The starting design is a 63-residue minibinder with three helices, the first two of which lie against a ribosomal protein eL8/eL30/eS12/Gadd45 domain-containing protein from Eubacteriales.

Target sequence: MNDKIYNLLGFAMKAGVIASGEDTCRIEIRKNRVNLVLLADDASVNSKKTFHDKTTYRKIPLRIIGTKNTLGAAIGKGSRAVVAIKDKGFANKLMELIDEEGKGL

Starting binder sequence: SKSFPEILTELLQSSIKEYMKEMRSGRNDKESREAVFGMMKILIALGKMTKEEYKKYRKELNQ

The two are predicted to dock like this:
Amino acid sequence: MNDKIYNLLGFAMKAGVIASGEDTCRIEIRKNRVNLVLLADDASVNSKKTFHDKTTYRKIPLRIIGTKNTLGAAIGKGSRAVVAIKDKGFANKLMELIDEEGKGL
Amino acid sequence: SKSFPEILTELLQSSIKEYMKEMRSGRNDKESREAVFGMMKILIALGKMTKEEYKKYRKELNQ
């Protein structure tokens, strides 16, 4: 996980625009409060399928990044399979940084 | 390339601007206010907003 992505998640948490954990993220998605879902690479097959289906249905962007340990650490929590970004600005910048890292820019 | 403080500052300022636009047009709910105030506190810590500016926004949004 890139240092900028890691630190940006920490500030998103500080700003109060993060939901984490499967139940909380499902609730926020249902409420149409989510602009990006991040899944850990080592999330369970069931968790990945669940959030892929829910985000596809709602047309919410989804990205696979980090591990449960690194996602949790970025937001000052224990292991987390899923993190939801509620702010559009943070979501857009995170996607930009994640997609740039994948292209080797 | 931009430094992390520059990235964060621009992001916070842009997000606050968007939230303020929505809230001034009638969508001033608790969740939006808490997010905006959280972002402003980060800007204060970065030296990019004064406490006086923050107080003005709080007065506007809590009316």

On the binder's first helix, Phe4, Leu8, Leu11 and Leu12 cover a hydrophobic patch formed by target Leu8, Phe11 and Phe90, while Ser15 and Tyr19 hydrogen-bond to target Asp87. The second helix adds packing from Met39 and Ile42, and a salt bridge from Glu31 to target Arg33.

Nothing here is measured: the structures are predicted, and each substitution's effect is inferred from how a model rates the interface. Each mutant is made from and compared with the reference, the best design so far.

## Mutant 1: L8Y

Binder Leu8, on the first helix, rests against target Phe11. What happens when it becomes tyrosine?

Result: By the model, the mutant is far less likely to bind, and the reference stands. No reliable placement on the target emerges, so there are no new contacts to inspect. The larger, polar-tipped ring may not fit where leucine does.

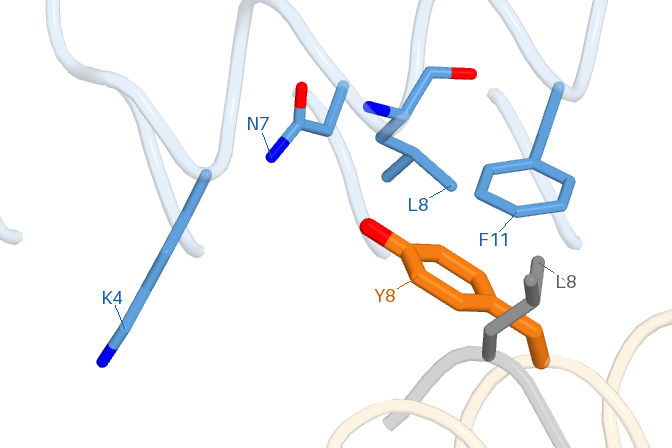
L8Y near target Lys4, Asn7, Leu8 and Phe11, with the old side chain in gray, the new one in orange and target residues in blue. Throughout, dashed lines are the polar contacts of just the one model drawn; the text counts only contacts that most of the models share.

## Mutant 2: R58K

Arg58 sits on the binder's third helix and has no consistent contact with the target. How does lysine fare there?

Result: The predicted chance of binding is about the same, and Arg58 stays. Lysine also makes no lasting contact, and exchanging positive side chains away from the interface probably changes little.

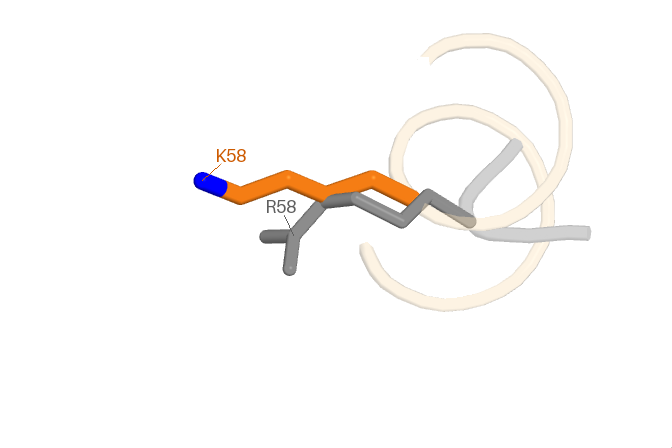
R58K, with no target residue near enough to be drawn.

## Mutant 3: S15T

Binder Ser15 hydrogen-bonds to Asp87 in a target loop. Threonine keeps the hydroxyl and adds a methyl group, so what is the effect?

Result: The mutant is more likely to bind, by the model, and becomes the reference. Thr15 only grazes target Asp87 and Gly89, without the hydrogen bond, and binder Ile42 loses its packing against target Ala15. These contacts do not explain the gain.

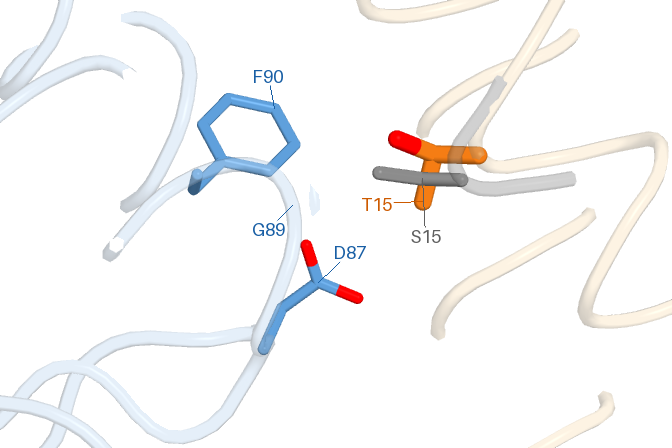
S15T beside target Asp87, Gly89 and Phe90.

## Mutant 4: F4W

Near the start of the first helix, binder Phe4 nestles among target Lys4, Asn7, Leu8 and Phe11. What does tryptophan's double ring do here?

Result: Binding becomes far less likely in the model, so Phe4 stays. Trp4 reaches target Leu97 and hydrogen-bonds to Asn7, but leaves Phe11. Binder Lys2 and Ile7 also lose their contacts with target Lys4, as does binder Leu11 with target Leu8. The bulkier ring seems to gain its contacts at its neighbours' expense.

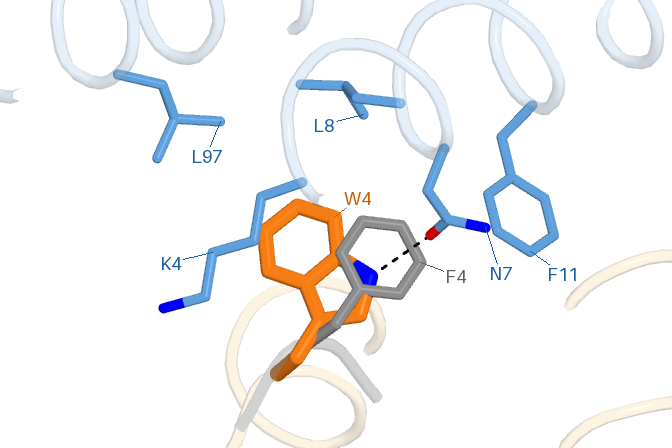
F4W among target Lys4, Asn7, Leu8, Phe11 and Leu97.

## Mutant 5: F4M

What if binder Phe4, lying along that same target helix, gives way to flexible, hydrophobic methionine?

Result: The model finds this mutant far less likely to bind, and it is set aside. Met4 still meets target Lys4 and Asn7 but misses Leu8 and Phe11, and binder Leu11 also parts from target Leu8. A slender chain apparently cannot cover the hydrophobic surface that the flat ring does.

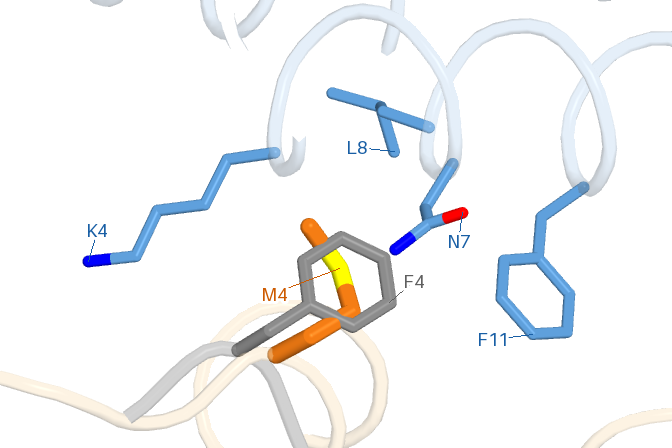
F4M with target Lys4, Asn7, Leu8 and Phe11.

## Mutant 6: F4Y

Tyrosine keeps the ring that binder Phe4 lays against target Leu8 and Phe11, and adds a hydroxyl. How does that compare?

Result: The mutant is far less likely to bind, by the model, which cannot place it with confidence. The reference keeps Phe4. The hydroxyl may lack room or a polar partner, and together the substitutions here suggest a site closely matched to phenylalanine.

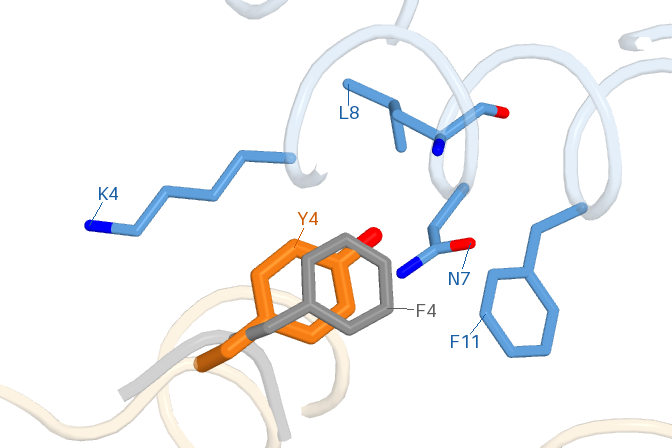
F4Y alongside target Lys4, Asn7, Leu8 and Phe11.

## Mutant 7: G38R

Gly38, on the binder's second helix, only brushes target Lys14 and Ala15. What follows from putting arginine there?

Result: The predicted likelihood of binding rises, and G38R joins S15T in the reference. Arg38 lies against target Ala15 and Gly16, where a helix turns into a loop, and binder Met39 and Ile42 both gain packing with Ala15. The long side chain probably covers surface that glycine leaves open. Replacing glycine may also steady the binder's helix.

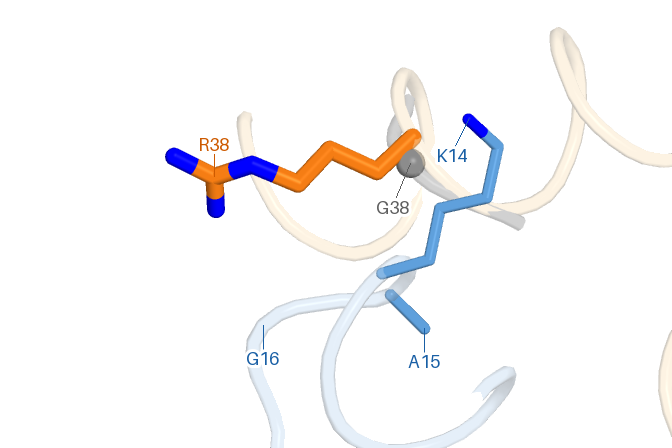
G38R next to target Lys14, Ala15 and Gly16.

## Mutant 8: T9A

Binder Thr9 belongs to the first helix but makes no regular contact with the target. What comes of trimming it to alanine?

Result: By the model, the mutant is less likely to bind, so Thr9 remains. Ala9 has no regular target contact either, which leaves the decline unexplained.

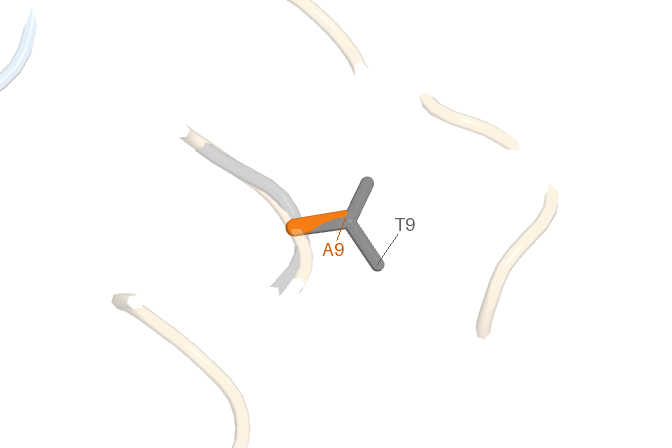
T9A, with no target residue within drawing range.

## Mutant 9: L11I

Binder Leu11 spans two target helices, touching Leu8 on one and Gly89, Phe90 and Lys93 on the other. How does its isomer, isoleucine, do?

Result: This mutant is predicted to be far less likely to bind and is dropped. Ile11 touches the same residues, and binder Thr15 gains a hydrogen bond to target Asp87, but binder Met39 comes away from target Phe90. Branching nearer the backbone may disturb the fit around Phe90, though the contacts only partly account for so large a fall.

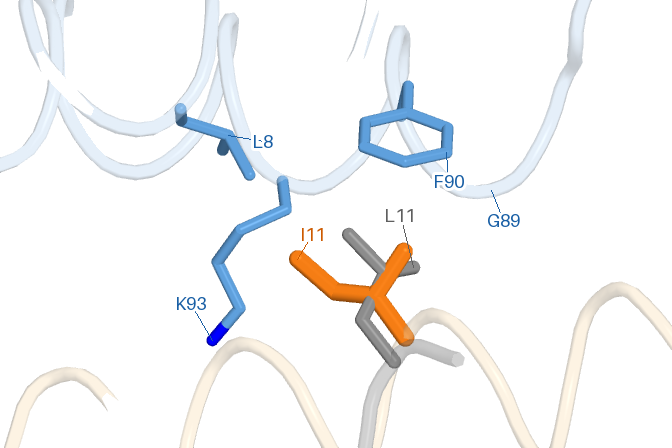
L11I among target Leu8, Gly89, Phe90 and Lys93.

## Mutant 10: T15E

Binder Thr15 lightly touches target Asp87 and Gly89. What happens with a negatively charged glutamate in its place?

Result: The model sees binding as about equally likely, and the reference keeps Thr15. Glu15 packs against target Gly89 but sits near the like charge of Asp87. Binder Leu11 loses target Leu8, and binder Met39 loses target Phe90. The new packing may offset these costs, but the contacts give no clear explanation.

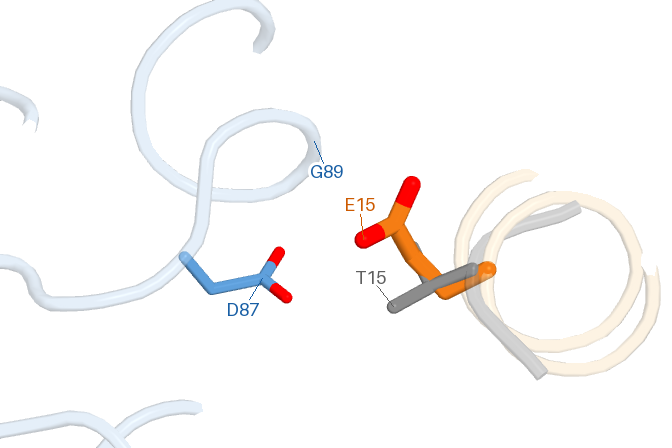
T15E beside target Asp87 and Gly89.

## Mutant 11: I42V

On the second helix, binder Ile42 presses against target Phe11, Lys14 and Ala15. What is the effect of valine, one carbon smaller?

Result: The modelled chance of binding falls steeply, and Ile42 is retained. Val42 reaches only target Phe11, and binder Met39 loses contact with target Phe90. Isoleucine's extra length probably helps seat the second helix on the target.

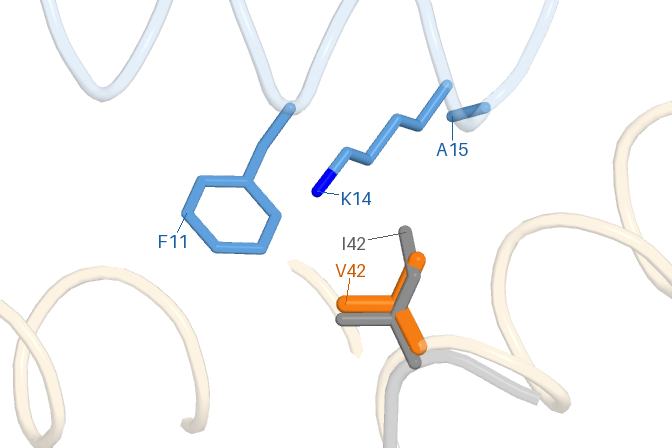
I42V with target Phe11, Lys14 and Ala15.

## Mutant 12: L11W

Binder Leu11 sits among target Leu8, Gly89, Phe90 and Lys93. How does the site respond to tryptophan's broader hydrophobic surface?

Result: By the model, binding is far less likely, so the reference is unchanged. The prediction yields no dependable arrangement of the complex. The ring is plausibly too large for the space between the target helices.

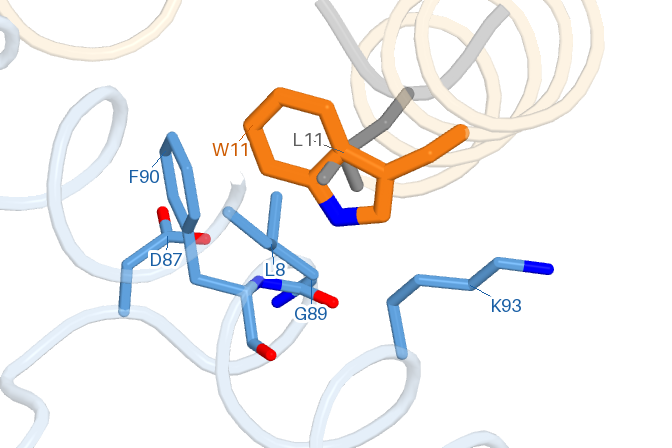
L11W near target Leu8, Asp87, Gly89, Phe90 and Lys93.

## Mutant 13: A35R

Binder Ala35, on the second helix, makes only glancing contact with target Ala15 and Val17. What does arginine do there?

Result: The model rates the mutant more likely to bind, and A35R is carried into the reference. Arg35 packs against target Val17 and hydrogen-bonds to the backbone of target Lys86. Binder Arg38 gains a hydrogen bond to the backbone of target Lys14, while binder Ile42 loses target Ala15. The gains appear to outweigh both that loss and the nearness of Arg35 to the positive charges of target Arg33 and Lys86.

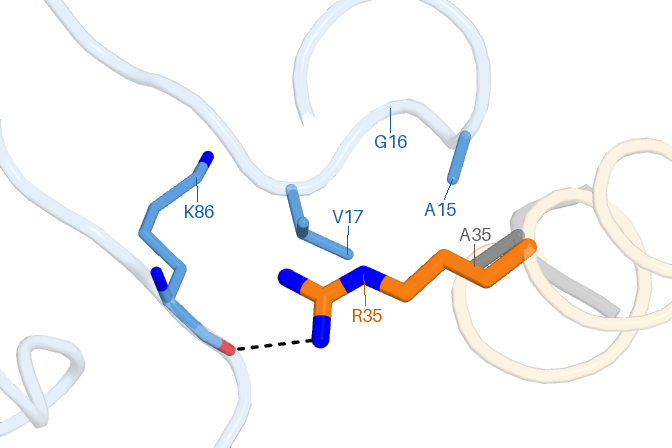
A35R beside target Ala15, Gly16, Val17 and Lys86.

## Mutant 14: R38Y

Binder Arg38 now rests on target Ala15 and hydrogen-bonds to the backbone of target Lys14. How does tyrosine compare?

Result: The mutant is less likely to bind, by the model, and Arg38 stays. Tyr38 keeps the packing on target Ala15 but lacks the hydrogen bond. This suggests that arginine's flexible reach and hydrogen-bonding tip offer something beyond bulk.

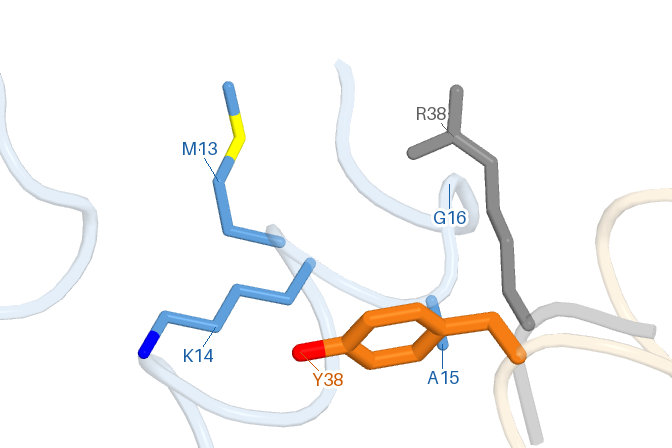
R38Y with target Met13, Lys14, Ala15 and Gly16.

## Mutant 15: L11Y

Binder Leu11 touches target Leu8, Gly89 and Phe90 as well as the charged Lys93. What about tyrosine, which has both a ring and a polar tip?

Result: Predicted binding is far less likely, and Leu11 is kept. As with tryptophan, the model settles on no trustworthy placement. Since isoleucine also fares poorly, the site seems to select for both leucine's size and its shape.

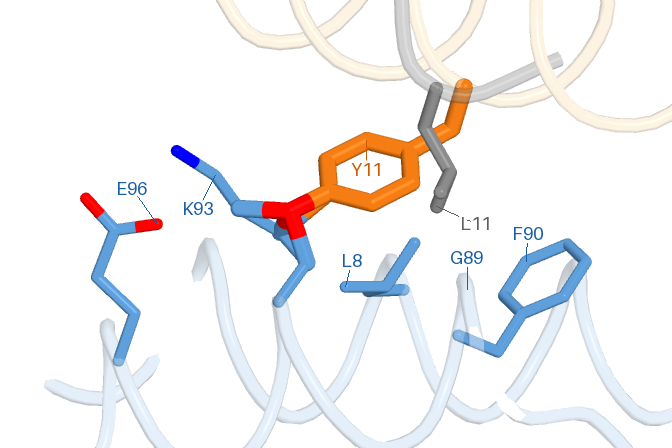
L11Y near target Leu8, Gly89, Phe90, Lys93 and Glu96.

## Mutant 16: I7D

Binder Ile7, on the first helix, lies against target Lys4 and Lys93. What happens when aspartate brings a negative charge between them?

Result: By the model, the mutant is less likely to bind, so the reference keeps Ile7. Asp7 forms salt bridges with both lysines and still packs against Lys93, and binder Ile42 regains target Ala15. However, binder Lys2 loses its backbone hydrogen bond to target Lys4, and binder Leu11 loses target Leu8. The salt bridges probably do not repay the lost nonpolar packing and the cost of shedding water from charged groups.

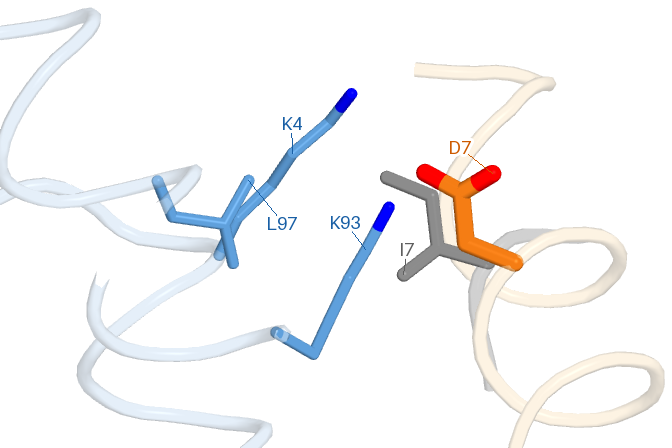
I7D with target Lys4, Lys93 and Leu97.

## What this target wants

The best design overall carries S15T, G38R and A35R. By the model, it is far more likely to bind than the starting design, and its interface is predicted with confidence.

Final binder sequence: SKSFPEILTELLQSTIKEYMKEMRSGRNDKESRERVFRMMKILIALGKMTKEEYKKYRKELNQ

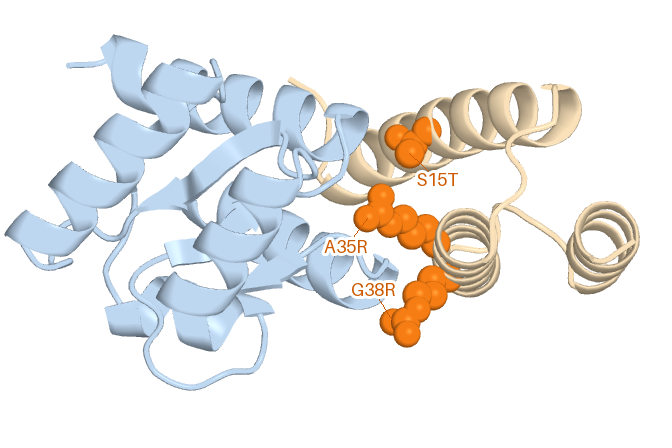
The whole final complex, with the target in pale blue, the binder in pale orange and the side chains changed by S15T, A35R and G38R as orange spheres.

The predictions favor a closely fitted hydrophobic core over target Leu8, Phe11 and Phe90. On the binder, that means phenylalanine at position 4, leucine at 8 and 11, and isoleucine at 42, with isoleucine preferred to aspartate at 7. Binder Leu12 and Met39 cover target Phe90, while binder Tyr19 and Glu31 pair with target Asp87 and Arg33 respectively, though no substitution tests these roles.

At the rim, the predictions favor arginine at binder positions 35 and 38, where long side chains can pack around target Ala15 and Val17 and hydrogen-bond to the target's backbone. Binder position 15 does better with threonine than serine, and about as well with glutamate as threonine. Threonine is also preferred to alanine at binder position 9, for no visible reason.

The changes to avoid, by the model, are those that enlarge, shorten or rebranch the core side chains, or that trade their packing for a hydrogen bond or salt bridge.